# Substitutions in an antibody against the BAZ1A bromodomain

The target, the bromodomain of human BAZ1A: GGVHELSAFEQLVVELVRHDDSWPFLKLVSKIQVPDYYDIIKKPIALNIIREKVNKCEYKLASEFIDDIELMFSNCFEYNPRNTSEAKAGTRLQAFFHIQAQKL

The starting antibody Fv, with heavy and light chains each numbered sequentially: VH: QVQLQESGPGLVKPSQTLSLTCTVSGYSISSGYYWHWIRQHPGKGLEWIGSIHRSGDTDYNPSLKSLVTISADTSKNQFSLKLSSVTAADTAVYYCARTDYYWGSHRYAMDVWGQGTTVTVSS VL: DIQMTQSPSSVSASVGDRVTITCKASQSISSYVAWYQQKPGKAPEPLIYDASSLESGVPSRFSGSGSGTDFTLTISSLQPEDFATYYCQQFYSTPYTFGQGTKLEIK

Predicted starting complex, target first:
């Protein structure tokens, strides 16, 4: 963590949010709409939460930031079968993330 | 202002390949999220045939998977359907449709449809 | 495959009536439902996306509700132009599937 890393984390999160396939990841999954989600997913996370953690300087290492983003994708693939619209979006966004993360 | 128009032969013989083209005007095909083909059998409901994502990835109805190809030509602002080895069961009205993306919201409705083109498969 | 079962298959109603059409998914699909109106000889037109959000230009007498497996489309006061066939569709997973349709006819 220095100031340069925090700016890089913010830029990466902004790029993820702007991507067409970010729609499943912008906010936490609704328990009303998906009643069993939180029975299966024990460490929920979403882009709005990650962005807040960057803004509050809660990531001390780049690895912590990357771990939260990978957790977000892992949760998606654990809950959603491959033929779902959410899993398809997750696959494309994760590929985009891996390209962007090389710049860290 | 966005318009989709299906074109292709109205009569196709059994065992032939059905080829349809959707021409998009007032909107760039590369700006859309998904482009779909749907058909409606006589007196019946609607059946999704398949879709092509703006990245070029395709998804097909498994009941048709080995018979269907969907492709896009961004230079012509068109996308196309080929359905091989047709039978009388493929007689239907064929529609093309768009799913667009709106910021901050999940939107998977087919928000713009073509007028439809009738295809009859007959000897 | 996810089956979408609409009820009723047809309904006969008068101008001014309230009509409710239901759609049941064979498994939970969150809110990933759209509703369409189709008039004879025309393409379907979108009414509702994401279970309850109105498409642009759709009159407020149309409303949608539901999540999980049970979804409804309600027309609060029928107008002459509302006599049509209505379809629900799920976008949760491929193949994307439609309900069998509900024909709304003049009584």
């Amino acid at each position: 963590g220095g100031v340069h890393e925090l700016s890089a984390f913010e830029q990466l999160v902004v790029e993820l949010v702007r991507h067409d396939d970010s729609w499943p990841f912008l906010k936490l999954v609704s328990k009303i709409q998906v009643p069993d989600y939180y029975d299966i997913i024990k460490k929920p996370i979403a882009l709005n939460i990650i962005r807040e953690k960057v803004n509050k300087c809660e990531y001390k290492l780049a690895s912590e930031f990357i771990d939260d983003i990978e957790l977000m994708f892992s949760n998606c693939f654990e809950y959603n079968p491959r033929n779902t619209s959410e899993a398809k979006a997750g696959t494309r966004l994760q590929a985009f993330f891996h390209i962007q993360a090389q710049k860290l | 202002q966005v318009q989709l128009q299906e074109s292709g032969p109205g009569l196709v013989k059994p065992s032939q390949t059905l080829s349809l083209t959707c021409t998009v005007s007032g909107y760039s095909i590369s700006s859309g999220y998904y482009w779909h083909w749907i058909r409606q059998h006589p007196g019946k409901g609607l059946e999704w045939i398949g879709s092509i994502h703006r990245s070029g990835d395709t998804d097909y109805n498994p009941s048709l998977k080995s018979l269907v190809t969907i492709s896009a030509d961004t230079s012509k602002n068109q996308f196309s359907l080929k359905l091989s080895s047709v039978t009388a069961a493929d007689t239907a009205v064929y529609y093309c449709a768009r799913t667009d993306y709106y910021w901050g919201s999940h939107r998977y409705a087919m928000d713009v449809w073509g007028q439809g083109t009738t295809v009859t498969v007959s000897s | 495959d996810i089956q979408m079962t609409q009820s009723p298959s047809s309904v006969s109603a008068s101008v001014g009536d309230r009509v409710t059409i239901t759609c049941k998914a064979s498994q939970s699909i969150s809110s990933y439902v759209a509703w369409y109106q189709q008039k004879p000889g025309k393409a379907p037109e979108p009414l509702i996306y994401d279970a309850s959000s109105l498409e642009s230009g759709v009159p407020s007498r149309f409303s949608g509700s539901g999540s999980g497996t049970d979804f409804t489309l309600t027309i609060s006061s029928l107008q002459p132009e509302d006599f049509a066939t209505y379809y629900c569709q799920q976008f949760y997973s491929t193949p994307y599937t439609f309900g069998q349709g509900t024909k709304l006819e003049i009584k």

Every structure and binding effect here is computed, not measured.

## Heavy p.Ala109Gly and light p.Gln27Glu

Is this pair affinity-enhancing, affinity-reducing or neutral? It is predicted to be strongly affinity-reducing. Neither original residue steadily touches the target, yet the variant has no reliable binding pose, a loss the contacts don't explain. The starting design remains the running best.

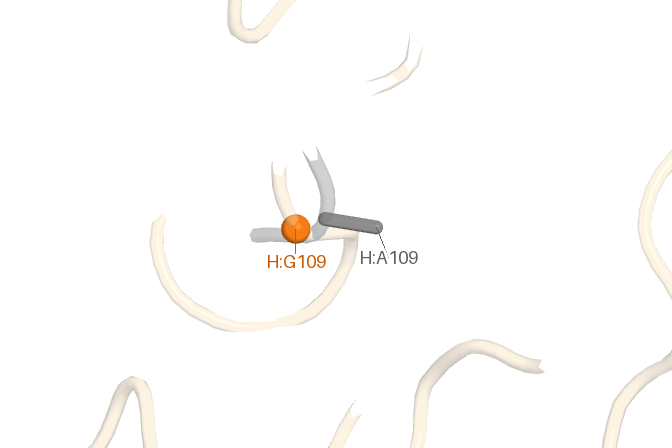
Heavy p.Ala109Gly, with the binders superimposed (old side chain gray, new orange); target residues, blue in close-ups, are too distant to appear. The close-ups each come from a single predicted structure, whose polar contacts are dashed; the discussion ignores those that don't recur across predictions.

## Heavy p.Ala109Gly and light p.Thr94Ser

Should you prioritize making this variant? There is no particular reason to: predicted binding is about the same, and it is set aside. Light Ser94 preserves threonine's hydroxyl and its hydrogen bonds to target Asn83 and Lys88. Heavy Gly109 is tolerated here, so it probably doesn't explain the previous loss alone.

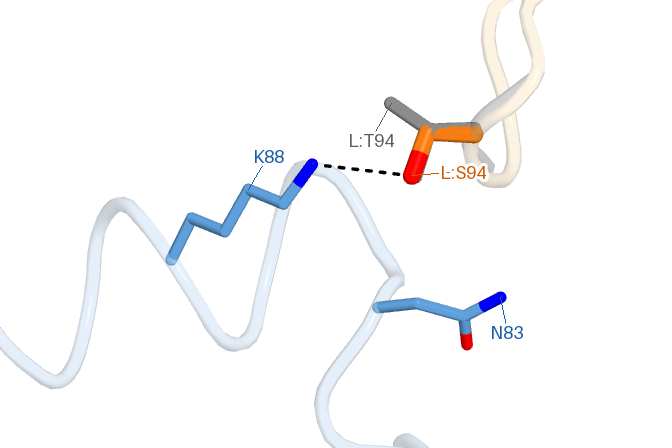
Light p.Thr94Ser with target Asn83 and Lys88.

## Heavy p.Tyr33Arg and p.Asp59Gln

Would these substitutions cost the antibody its grip? Yes, its modelled grip loosens sharply. Heavy Tyr33, in CDR-H1, hydrogen-bonds to target Asp21 and Trp23, while heavy Asp59, in CDR-H2, forms a salt bridge with target Lys88. No dependable pose emerges without them. Losing either the aromatic ring or the negative charge could be responsible.

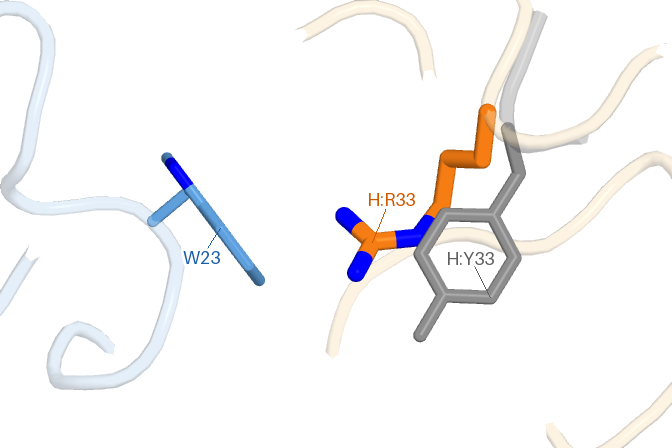
Heavy p.Tyr33Arg with target Trp23, the binders superimposed.

## Heavy p.Ala109Gly, light p.Ser30Arg and light p.Ser31Thr

What does this trio do to binding? Predicted binding is probably weaker. In CDR-L1, light Ser30 only grazes the target, whereas arginine lies against target Val34 and pairs with Glu86. Light residue 31 still just brushes target Gln33. However, the pose shifts and heavy His53 loses its hydrogen bond to target Arg92, which may outweigh the new salt bridge.

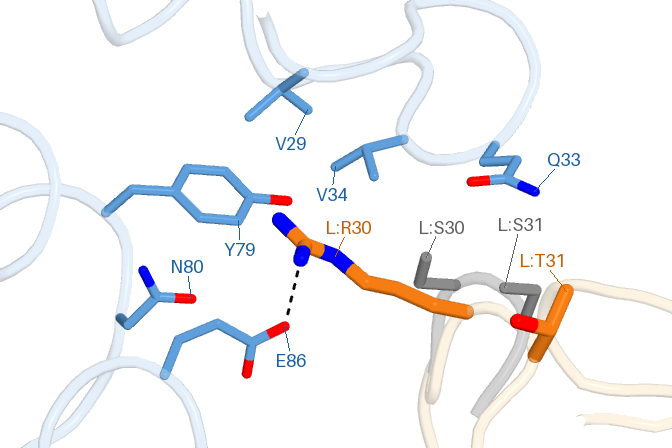
Light p.Ser30Arg and p.Ser31Thr with target Gln33, Val34 and Glu86.

## Heavy p.His53Tyr and p.Ala109Gly

Does this pair raise affinity, lower it or leave it alone? It lowers predicted affinity greatly, so the starting design still stands. Heavy His53, in CDR-H2, rests against target Arg92 and hydrogen-bonds to it. The variant cannot be placed with confidence, perhaps because tyrosine is too long for that arrangement.

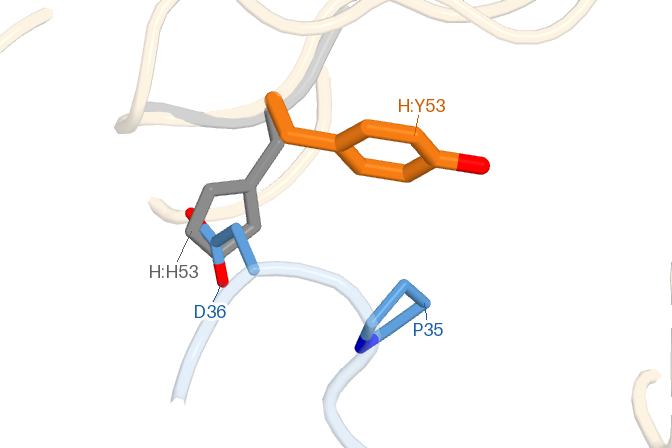
Heavy p.His53Tyr with target Pro35 and Asp36, the binders superimposed.

## Heavy p.Ala109Gly and light p.Tyr92Trp

Does this variant deserve priority at the bench? Yes, predicted binding rises, and both substitutions enter the running best. In CDR-L3, light Trp92 keeps tyrosine's contact with target Thr84 and backbone hydrogen bond with Ser85, and also reaches Tyr79. Light Tyr32 gains contact with target Trp23. The extra aromatic packing may help, though heavy Gly109 could contribute indirectly.

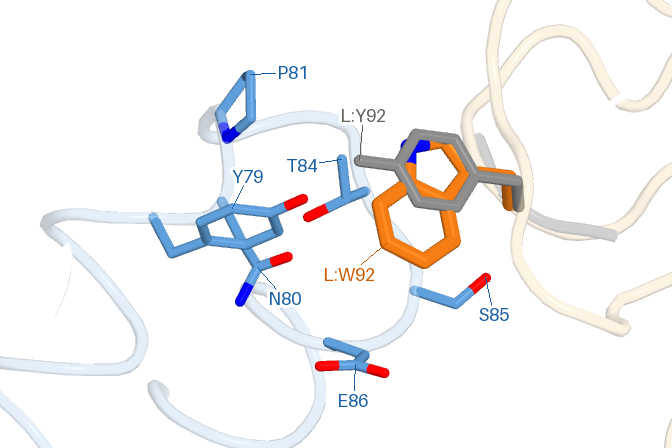
Light p.Tyr92Trp with target Tyr79, Thr84 and Ser85.

## Light p.Trp92Tyr and p.Thr94Tyr

Would the antibody lose grip with these two tyrosines? Yes, its predicted hold is far looser, with no trustworthy pose. Earlier designs accommodate light Tyr92, so suspicion falls on light position 94. Its backbone hydrogen-bonds to target Asn83, and a bulky ring may obstruct that close approach.

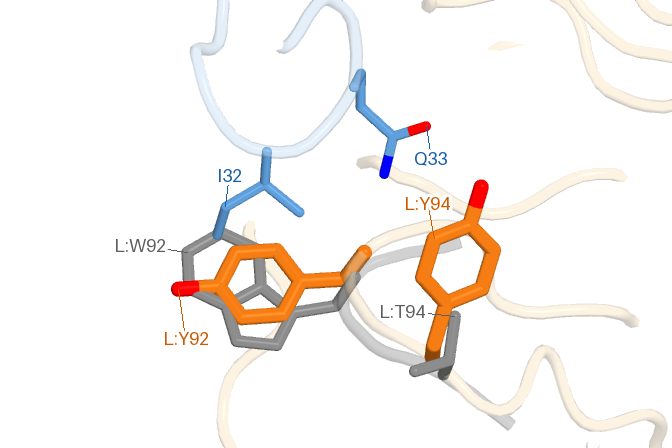
Light p.Trp92Tyr and p.Thr94Tyr with target Ile32 and Gln33, the binders superimposed.

## Heavy p.Tyr102Asp and light p.Trp92Tyr

What consequence does this pair have for binding? Essentially none is predicted, and the running best stays. Heavy position 102, in CDR-H3, makes no lasting contact with either side chain. Light Tyr92 gives up target Tyr79, so that contact is perhaps worth little, unless the aspartate compensates.

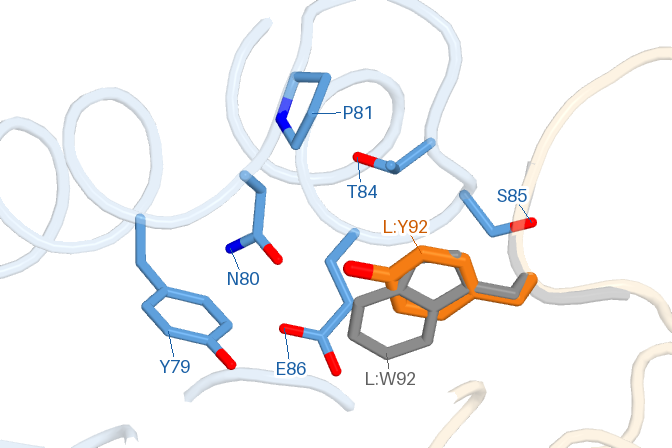
Light p.Trp92Tyr with target Tyr79, Thr84 and Ser85.

## Heavy p.Gly104Ser and light p.Trp92Tyr

How should this variant's effect on affinity be classified? As slightly reducing, in the prediction. Heavy residue 104, also in CDR-H3, has no steady partner before or after. Light residue 92 again loses target Tyr79, and light Tyr32 also parts from target Trp23. Thinner packing could explain the dip.

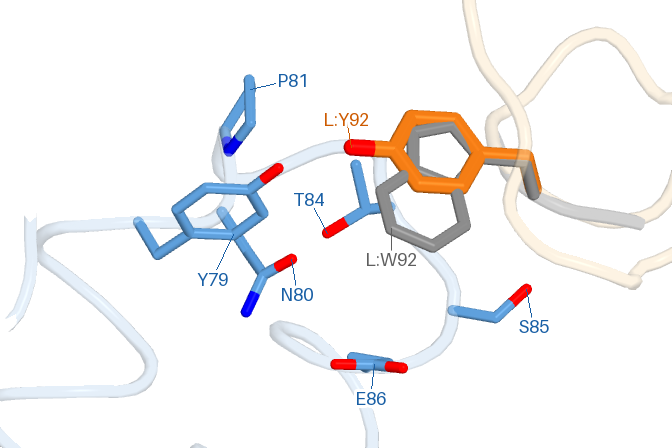
Light p.Trp92Tyr beside target Tyr79, Thr84 and Ser85.

## Heavy p.His106Met, light p.Phe91Trp and light p.Trp92Tyr

Should this combination move up your list to make? Yes, computed binding rises. It becomes the running best, retaining heavy Gly109 and returning light position 92 to tyrosine.

Heavy Met106, in CDR-H3, lies against target Trp23 as histidine does, and light Trp91 keeps the backbone hydrogen bond to target Ser85. Contact with target Tyr79 goes, while light Thr94 adds a hydrogen bond to the backbone of target Asn83. Flexible, nonpolar methionine may suit the target's tryptophan ring better, but its effect isn't separated from that of light Trp91.

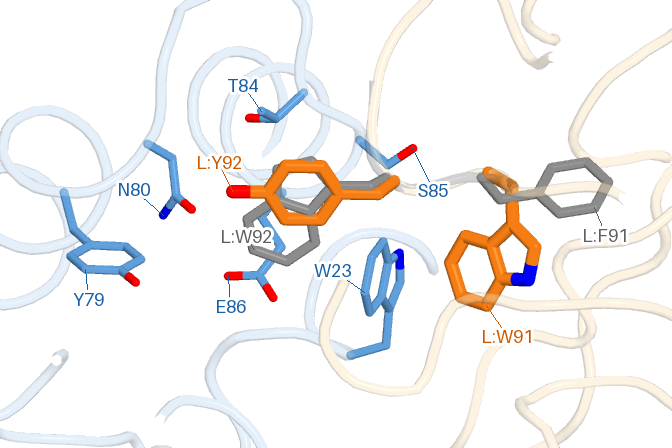
Light p.Trp92Tyr and p.Phe91Trp with target Trp23, Tyr79, Thr84 and Ser85.

## Heavy p.Met106His, light p.Trp91Phe and light p.Thr94Glu

If made, would this variant lose grip? Yes, its grip is expected to loosen. Light Glu94 gains a salt bridge with target Lys88 but loses one of threonine's hydrogen bonds to target Asn83. The other two substitutions undo part of the previous trial, so glutamate cannot take sole blame.

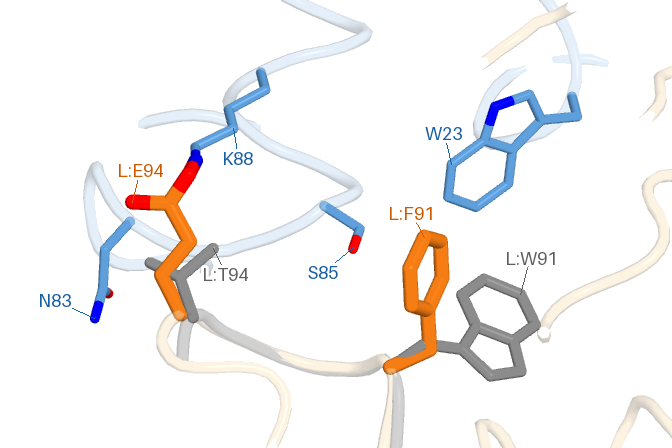
Light p.Thr94Glu and p.Trp91Phe with target Trp23, Asn83, Ser85 and Lys88.

## Heavy p.Met106His, light p.Asp50Tyr and light p.Trp91Phe

How does binding respond to these three? It is predicted to become much weaker, with no convincing pose. The same two reversions leave a pose intact in the previous trial, which points toward light Tyr50, in CDR-L2. The original aspartate has no steady target contact, so the contacts offer no reason.

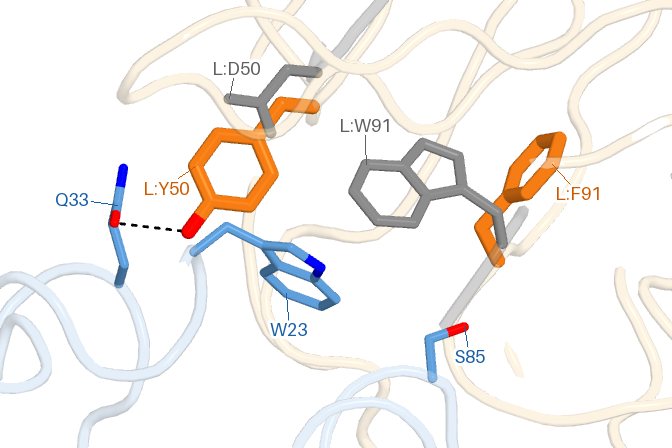
Light p.Trp91Phe and p.Asp50Tyr with target Trp23, Gln33 and Ser85, the binders superimposed.

## Heavy p.Trp103Tyr, heavy p.Met106His and light p.Trp91Phe

Is this set enhancing, reducing or neutral for affinity? Probably reducing, as modelled. In CDR-H3, heavy Tyr103 keeps tryptophan's contact with target Arg18 and adds Val17, while the reverted residues keep their partners. The reversions may account for any decline, leaving tyrosine's own effect unclear.

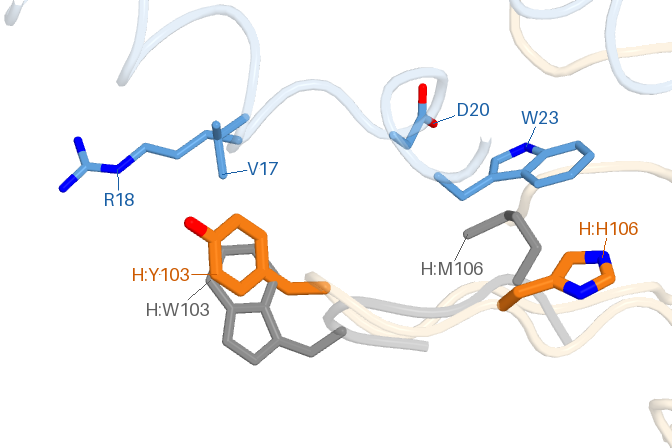
Heavy p.Trp103Tyr and p.Met106His with target Val17, Arg18 and Trp23.

## Heavy p.Tyr108Phe, light p.Ser30Arg and light p.Ser93Ala

Is this variant one to prioritize? Yes, predicted binding rises, and all three join the running best. Light Arg30 again meets target Val34 and Glu86, now adding a hydrogen bond to Asn80, and this time heavy His53 keeps its bond to target Arg92.

Heavy Phe108 and light Ala93 each shed a hydroxyl but keep their packing, the former against target Trp23, the latter against Asn83 and Thr84. Light Thr94 gains contact with target Lys88, while heavy Trp103 leaves target Arg18. Arginine's reach and charge plausibly help, but its earlier showing suggests that context matters.

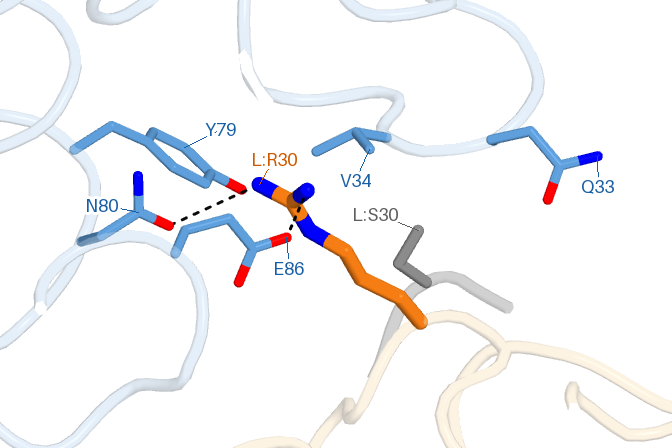
Light p.Ser30Arg with target Val34, Asn80 and Glu86.

## Heavy p.Tyr102Glu, light p.Ser31Thr and light p.Ala93Ser

Would these substitutions loosen the grip? No, the predicted grip stays about the same, and none is carried forward. Heavy residue 102 and light residue 31 still lack steady contacts, and light Ser93 touches target Asn83 and Thr84 just as alanine does. Heavy Trp103 picks up target Arg18 and Leu26 without evident net benefit.

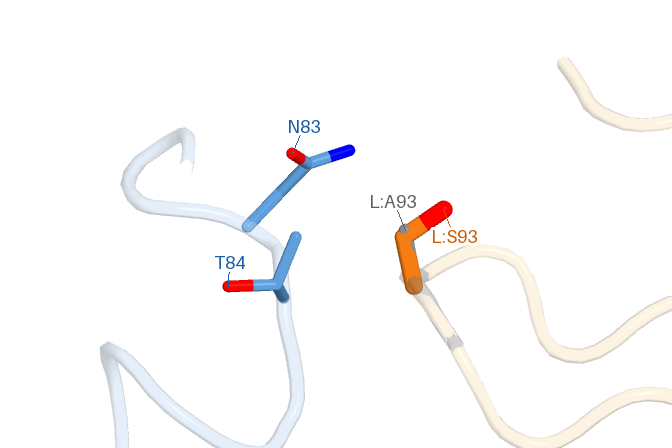
Light p.Ala93Ser with target Asn83 and Thr84.

## What this target wants from a binder

The overall best design is: VH: QVQLQESGPGLVKPSQTLSLTCTVSGYSISSGYYWHWIRQHPGKGLEWIGSIHRSGDTDYNPSLKSLVTISADTSKNQFSLKLSSVTAADTAVYYCARTDYYWGSMRFGMDVWGQGTTVTVSS VL: DIQMTQSPSSVSASVGDRVTITCKASQSIRSYVAWYQQKPGKAPEPLIYDASSLESGVPSRFSGSGSGTDFTLTISSLQPEDFATYYCQQWYATPYTFGQGTKLEIK

It carries heavy p.His106Met, p.Tyr108Phe and p.Ala109Gly, plus light p.Ser30Arg, p.Phe91Trp and p.Ser93Ala. Its interface is confidently modelled, and its predicted binding is far better than the starting design's.

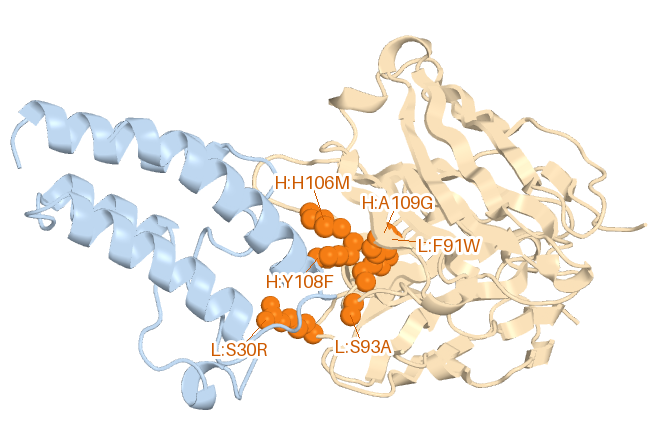
The whole final complex, with the target pale blue, the antibody pale orange and side chains that differ from the start as orange spheres.

On the heavy chain, the predictions favor nonpolar Met106 and Phe108 against target Trp23, and Tyr33 hydrogen-bonding to target Asp21 and Trp23. Complementary polar partners surround them: heavy Arg54 for target Asp20, heavy Asp59 for target Lys88, and heavy His53 for target Arg92.

On the light chain, they favor a CDR-L3 whose backbone hydrogen-bonds to target Asn83 and Ser85, with aromatic residues at 91 and 92, a small one at 93, and threonine or serine at 94. Light Tyr32 and, in a suitable context, Arg30 engage target Glu86.

The predictions argue against tyrosine at heavy 53, light 50 or light 94, glutamate at light 27, and replacing heavy Tyr33 and Asp59 together. Since every trial combines substitutions, these preferences are inferences, and the safest are those that preserve the existing hydrogen bonds and charge pairs.